A tryptophan on a β-strand, flanked by a broad nonpolar surface and an arginine, marks the site addressed here on a GGDEF domain-containing protein from Acetobacterium. All structures and outcomes below are computed predictions, plausible but untested by experiment.

Target sequence: MDDLLENEYRRSNRTDLPFAVILLDVDQFKWVNDHFDHQAGDAILVELAKILRSSIRATDSVGRWGGEEFLIILPDTDETGAMNFAEKLRMRICEAHFEKPEHITASLGVTVYRGDCQLETIITRADHAMYAAKKAGRNQVHRI

Starting minibinder, 63 residues: PGLDFIGGNGIVVLEFRASPEEREKAEKKLEAFFKRNPIIAKLFKLFAEYMEKKYEEREKEEQ

Predicted starting complex, target first:
């Protein structure tokens, strides 16, 4: 049997389902730029990029838009794995020592795609989850 | 502001820190990666389109 055959079947079908989609926003980033300067904000993004790079697997992807919003894609990852990853990432950011300010947090929205809806819906679900995390007090992970 | 790519098969780009040579090299690798991974490519395209609309709506509210 046939775990090897199951793995070969998955690879040959090129499906990475389920996959997790996580949207991350740096909490109060505008305040940092306004209170310190844009160089302080840029330094935060550089350090955050290092944390992200060390947190993802080779098959994972991360992109940034709009200064402080990040999209993370985790192939072959279910709801439990996605929440564990997102919570671990949140803690790493929260515990890291930045330059100015020394401590930064992030709010994360998690959703998992199982082929049950259109791909366009996934980004919206992740954004709604992230918005809920912000409204619940920031520095937390929500899943829809 | 455009889409920066931080990771994925070892590729990292921060637009405001990359030299022209670093940016060109990263873009070539990203194009190859996206050709091999069309679902991921579509997700980042949808993300960029979603965020662009979101920022446009914020600008209208500020007028």
């Amino acid at each position: 049997m046939d775990d090897l055959l199951e793995n070969e079947y998955r690879r040959s079908n090129r499906t990475d389902l389920p996959f997790a989609v996580i949207l991350l926003d740096v909490d109060q980033f505008k305040w940092v730029n306004d209170h310190f300067d844009h160089q302080a904000g840029d330094a935060i993004l550089v350090e955050l990029a290092k944390i992200l790079r060390s947190s993802i697997r080779a098959t994972d992807s991360v992109g940034r838009w709009g200064g402080e919003e990040f999209l993370i894609i985790l192939p072959d990852t279910d709801e439990t794995g996605a929440m564990n990853f997102a919570e671990k990432l949140r803690m790493r950011i929260c515990e890291a020592h930045f330059e100015k300010p020394e401590h930064i947090t992030a709010s994360l929205g998690v959703t998992v795609y199982r082929g049950d809806c259109q791909l366009e819906t996934i980004i919206t679900r992740a954004d709604h989850a992230m918005y809920a995390a912000k409204k619940a007090g920031r520095n937390q992970v929500h899943r829809i | 502001p455009g889409l920066d790519f931080i990771g994925g098969n070892g590729i990292v780009v921060l637009e405001f820190r990359a030299s022209p040579e670093e940016r060109e090299k990263a873009e070539k690798k990203l194009e190859a990666f996206f050709k091999r991974n069309p679902i991921i490519a579509k997700l980042f395209k949808l993300f960029a389109e979603y965020m662009e609309k979101k920022y446009e709506e914020r600008e209208k509210e500020e007028q």

The binder's first strand pairs with the target strand bearing Val62 and Arg64. Its second helix lays Leu43, Phe44 and Phe47 across target Phe19, Trp65, Leu71 and Ile73. Each variant is compared with its parent, the best design so far.

Aspartate in place of Val12, methionine in place of Lys42 and tyrosine in place of Lys54 are predicted to weaken binding greatly. No reliable pose emerges. Tyrosine cannot keep Lys54's salt bridges to target Glu69 and Asp127, which may contribute.

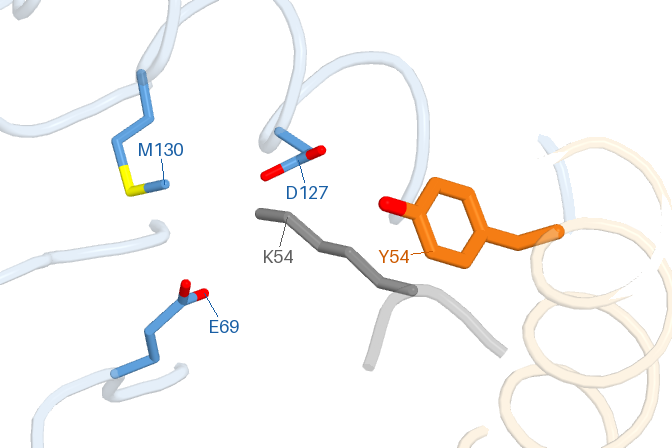
Tyrosine (orange) in place of Lys54 (gray), overlaid on the parent's pose near target Glu69 and Asp127 (blue). The close-ups each come from a single predicted structure, whose polar contacts are dashed; some don't hold up in repeat predictions, and the text doesn't count them.

Phenylalanine in place of Leu43, with arginine in place of Tyr55, is predicted to boost binding. Phe43 keeps leucine's contacts with target Phe19, Ile73 and Leu119 and also reaches Val21, Tyr113 and Ile122, suggesting a better-filled nonpolar pocket. Arg55 only brushes target Gly66, where tyrosine rested. Neither substitution is tested alone, and both carry forward.

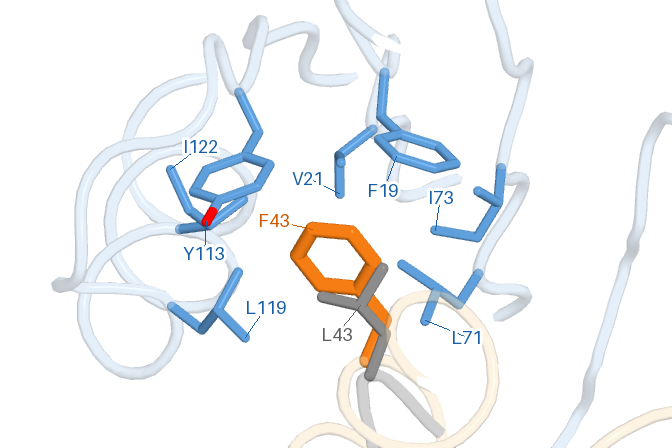
Phenylalanine in place of Leu43, among target Phe19, Val21, Tyr113 and Ile122.

Tyrosine in place of Leu14 and glutamine in place of Glu52 are strongly disfavored by the calculation. Their predecessors' faint contacts with target Val46 and Trp65 disappear. The binder shifts and loses Asp4's backbone hydrogen bond to target Arg64, a rearrangement those small local losses hardly explain.

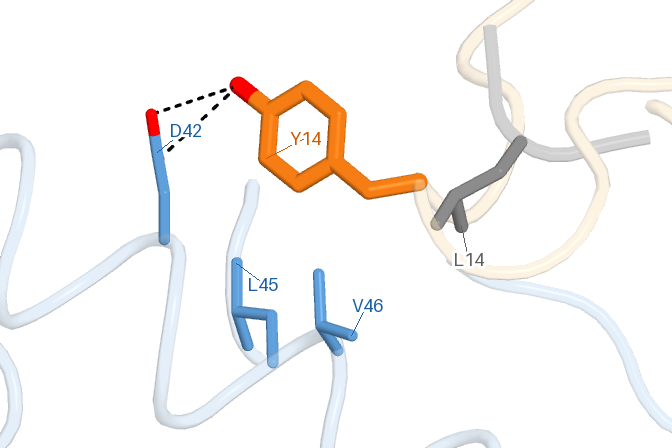
Tyrosine in place of Leu14, with target Asp42, Leu45 and Val46.

A variant with tyrosine in place of Phe5, leucine in place of Phe16 and arginine in place of Lys54 is predicted to bind more weakly. Leu16 adds contacts with target Leu45 and Arg64, and Arg54 a salt bridge to target Asp127. However, the pose moves, Tyr5 leaves target Ser61 for Arg53, and backbone bonds to target Asp60 and Val62 break, probably outweighing the gains.

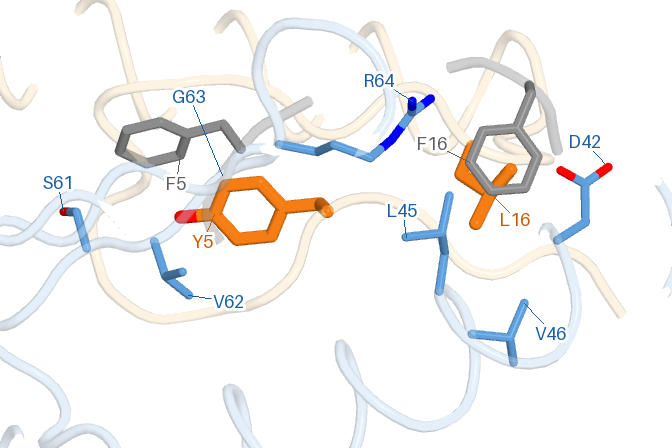
Leucine in place of Phe16 and tyrosine in place of Phe5, with target Val46, Ser61 and Arg64.

Leucine in place of Phe16, with glutamine in place of both Ile40 and Phe43, is predicted to diminish binding sharply. The binder cannot be placed with confidence. Polar amides presumably suit the nonpolar surface around target Phe19 poorly.

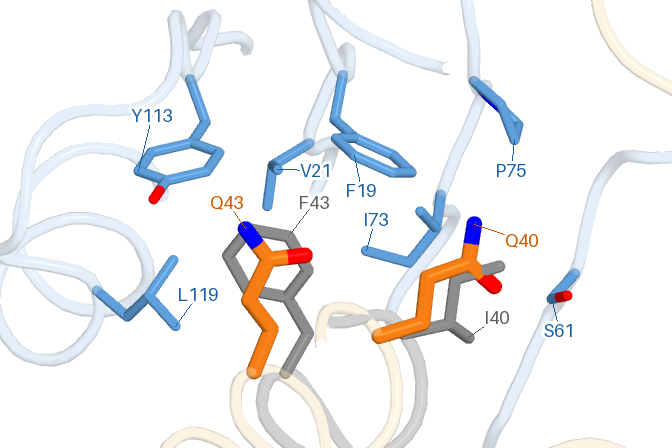
Glutamine in place of Ile40 and Phe43, overlaid on the parent's pose near target Phe19 and Ile73.

The calculation strongly disfavors phenylalanine in place of Asp4, lysine in place of Asn9 and tryptophan in place of Phe44. Trp44 retains the old contacts and adds a hydrogen bond to target Ser61. Position 4, though, loses both its salt bridge and its backbone bond to target Arg64, likely loosening the strand pairing.

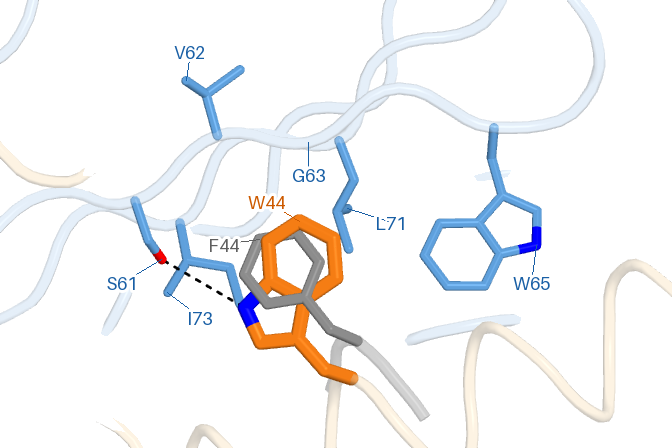
Tryptophan in place of Phe44, beside target Ser61, Trp65 and Leu71.

With tryptophan in place of Asp4, glutamate in place of Leu14 and leucine in place of Phe47, binding is predicted to weaken greatly. The pose is uncertain, but the charge that paired with target Arg64 is gone, and leucine may underfill the space between target Leu23, Trp65 and Leu71.

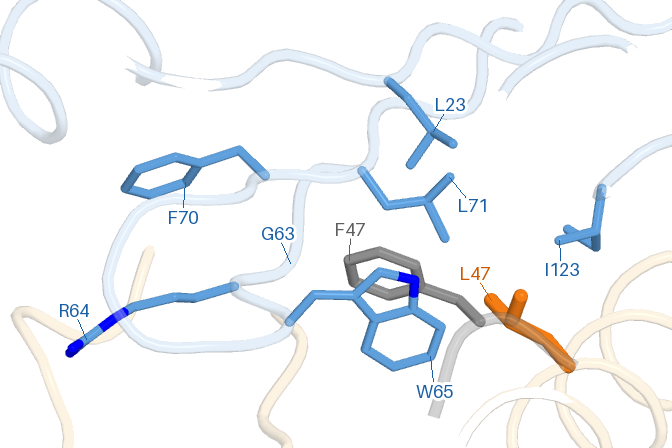
Leucine in place of Phe47, with target Leu23, Trp65 and Leu71.

Glutamine in place of Phe5, tyrosine in place of Leu46 and valine in place of Arg55 are predicted to diminish binding markedly. Tyr46 still meets target Leu119 and Glu120, but position 5 lets go of target Ser61. The binder moves and loses backbone bonds to target Asp60 and Val62, a plausible cause.

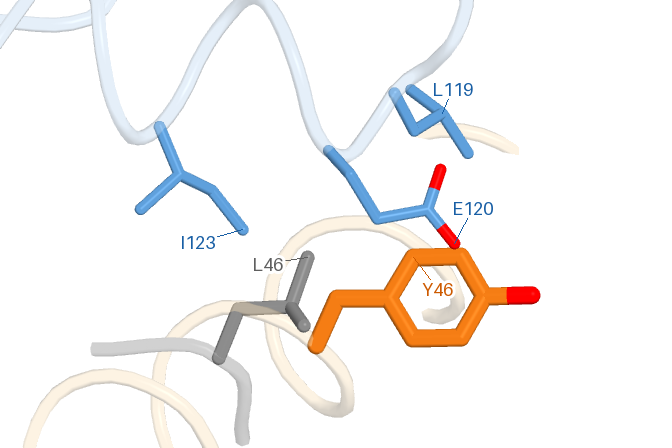
Tyrosine in place of Leu46, beside target Leu119 and Glu120.

A variant with tyrosine in place of both Leu14 and Phe33, and phenylalanine in place of Tyr50, is predicted to bind more tightly. Tyr14 lies against target Val46 and Ala49, perhaps usefully covering a helix that leucine only grazed. Tyr33 stays peripheral. Phe50 gives up a hydrogen bond to target Asp127, while binder Lys54 regains its salt bridge there. The contributions cannot be separated, and all three substitutions enter the parent.

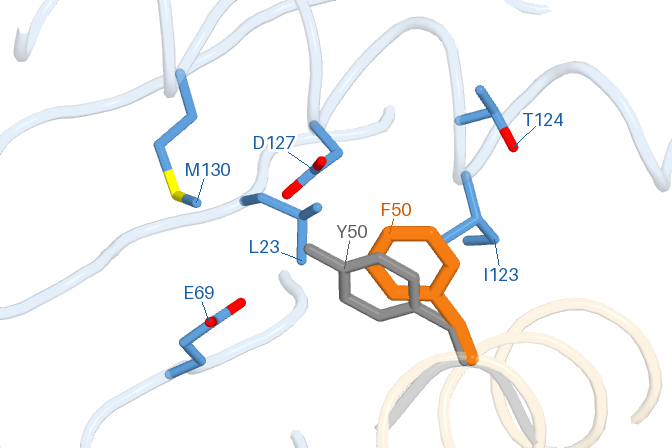
Phenylalanine in place of Tyr50, near target Ile123 and Asp127.

Valine in place of Ile11, proline in place of Phe16 and tyrosine in place of Phe44 are predicted to weaken binding substantially. Proline surrenders most of the ring's contact with target Asp42 and Val46. Tyr44 hydrogen-bonds to target Ser61 but leaves Val62 and Gly63, so both patches appear less well covered.

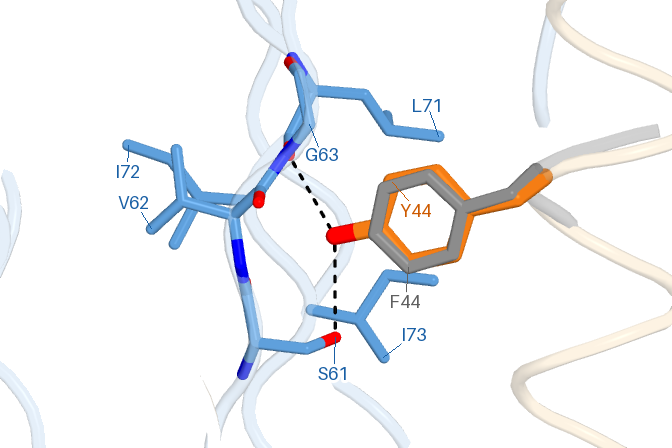
Tyrosine in place of Phe44, with target Ser61, Val62 and Gly63.

Tyrosine in place of both Asp4 and Phe44 is heavily disfavored by the calculation. Tyr4 preserves the backbone bond to target Arg64 but not the salt bridge. Tyr44 gains hydrogen bonds to target Ser61 and the surrounding backbone, which may not repay the cost of burying a hydroxyl.

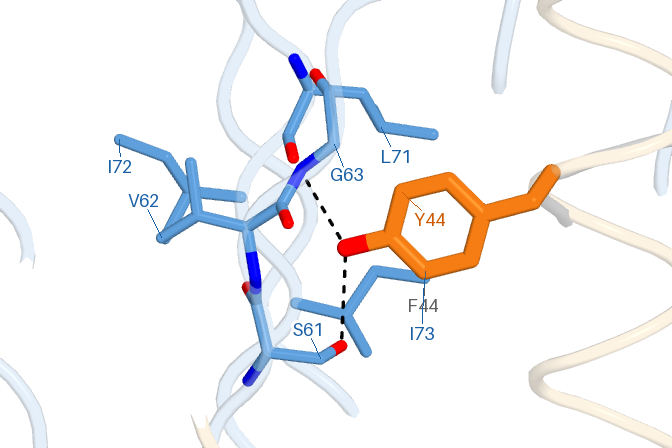
Tyrosine in place of Phe44, among target Ser61, Leu71 and Ile73.

Valine in place of Ile11 and glutamine in place of Glu52 are predicted to diminish binding. Position 11 makes no lasting contact either way. In this parent Glu52 hydrogen-bonds to target Trp65, whereas glutamine merely skims it, suggesting that a carboxylate is the better partner for the indole.

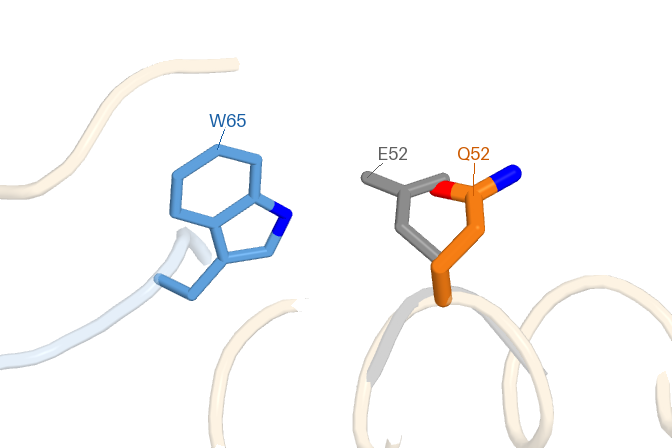
Glutamine in place of Glu52, beside target Trp65.

With valine in place of both Gly8 and Ile11, and tyrosine in place of Phe44, the design is predicted to bind far more weakly. Backbone bonds from position 8 to target Asp60 and from Asp4 to target Arg64 vanish, and Tyr44 withdraws from target Val62 and Gly63. Branched valine may resist a loop shape that glycine allows.

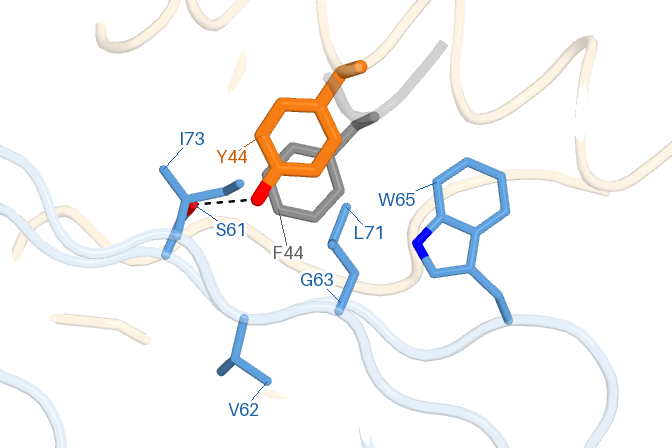
Tyrosine in place of Phe44, near target Ser61, Trp65 and Ile73.

Isoleucine in place of Leu46 and glutamine in place of Arg55 are predicted to weaken binding. Ile46 adds target Ile123 to leucine's contacts, and position 55 remains free. The cost may be indirect, since binder Phe43 loses target Phe19 and binder Glu52 loses its hydrogen bond to target Trp65.

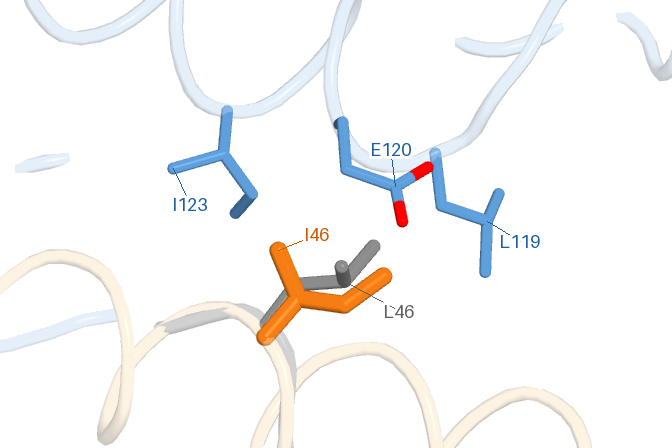
Isoleucine in place of Leu46, with target Leu119, Glu120 and Ile123.

The calculation disfavors serine in place of Asp4, leucine in place of Ile6 and histidine in place of Phe50. Strand pairing survives, Leu6 trades side-chain contact with target Arg53 for Val62, and His50 keeps the same neighbors. Serine's inability to form a salt bridge with target Arg64 is one likely cost.

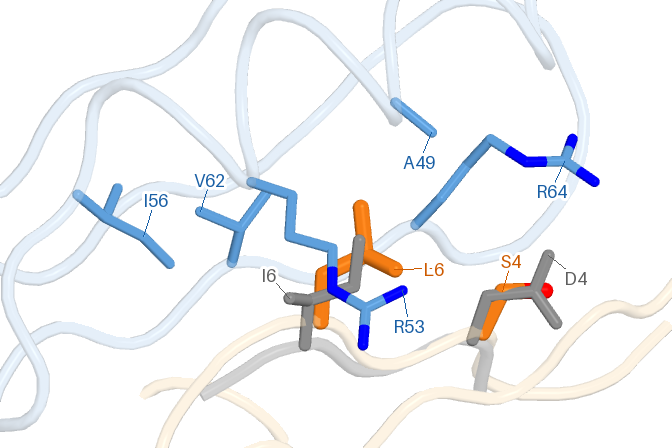
Leucine in place of Ile6 and serine in place of Asp4, with target Ala49, Val62 and Arg64.

Arginine in place of Leu3, histidine in place of Pro38 and leucine in place of Phe43 are predicted to diminish binding greatly. Position 3 releases target Gly63 and Trp65, and Leu43 falls short of target Val21, Tyr113 and Ile122. His38's new contact with target Leu5 apparently cannot offset the lost nonpolar burial.

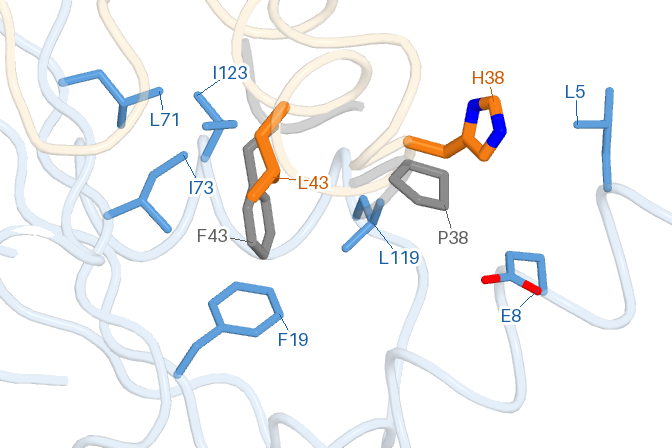
Leucine in place of Phe43 and histidine in place of Pro38, with target Leu5, Phe19 and Leu119.

Tryptophan in place of Arg36, with tyrosine in place of both Phe50 and Glu52, is predicted to weaken binding sharply. Trp36 stays off the interface, and Tyr50 recovers its hydrogen bond to target Asp127. Position 52 loses its hydrogen bond to target Trp65, and binder Lys54 its salt bridge to target Glu69, though these changes only partly explain so large a drop.

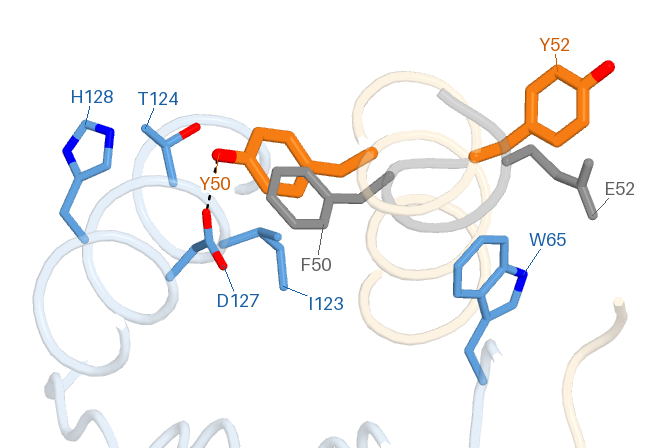
Tyrosine in place of Phe50 and Glu52, near target Trp65 and Asp127.

A variant with asparagine in place of Asp4, phenylalanine in place of Met51 and methionine in place of Arg55 is predicted to bind much more weakly. Asn4, similar in shape but uncharged, loses target Arg64, and binder Pro1 and Leu3 leave target Trp65, as if the N-terminus had lost its anchor. Phe51 exchanges target Glu69 for Gly66.

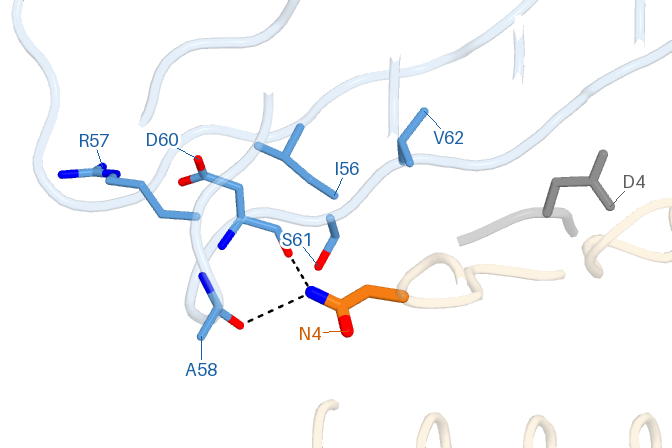
Asparagine in place of Asp4, with the parent overlaid on the new pose near target Asp60, Ser61 and Val62.

Glutamate in place of Asp4, glutamine in place of Tyr33 and alanine in place of Glu52 are strongly disfavored by the calculation. No dependable pose is available to show why. Glutamate keeps the charge but may be too long to meet target Arg64 well, and alanine's side chain cannot hydrogen-bond to target Trp65.

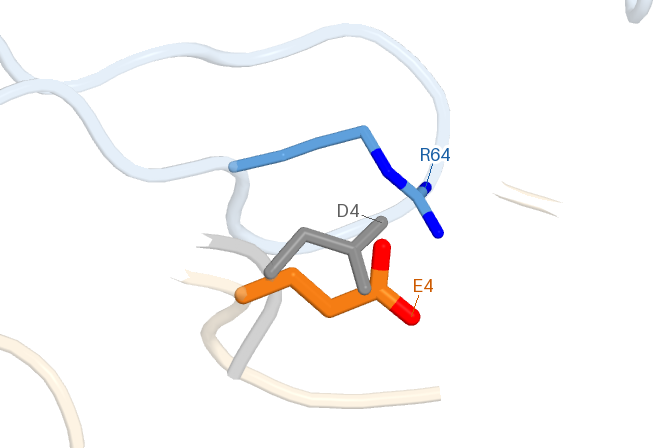
Glutamate in place of Asp4, with target Arg64.

The best design carries Tyr14, Tyr33, Phe43, Phe50 and Arg55 and is predicted to bind far more tightly than the starting one.

Final sequence: PGLDFIGGNGIVVYEFRASPEEREKAEKKLEAYFKRNPIIAKFFKLFAEFMEKKREEREKEEQ

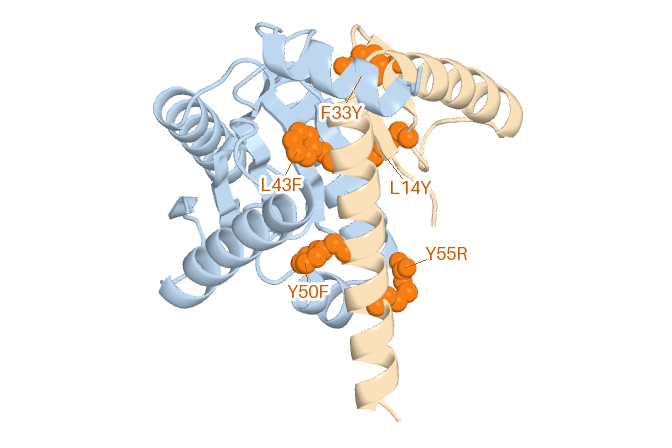
The final complex, with the target pale blue, the binder pale orange and side chains that differ from the start as orange spheres.

Against this target, the predictions favor a paired strand beside a hydrophobic helix. Binder Asp4, Ile6, Gly8 and Asn9 bond to the target backbone, with aspartate at position 4 also answering the charge of target Arg64. The helix does best with phenylalanine at 43, 44, 47 and 50, bordered by Glu52 for target Trp65 and Lys54 for target Glu69 and Asp127. Aromatic rings at binder positions 14 and 16 cover target Val46.

Because every variant combines substitutions, these single-position preferences are inferences. With that caution, the predictions argue against replacing Asp4, placing tyrosine or tryptophan at 44, shrinking the rings at 43 or 47, removing the carboxylate at 52, or gaining side-chain contacts at the expense of strand pairing.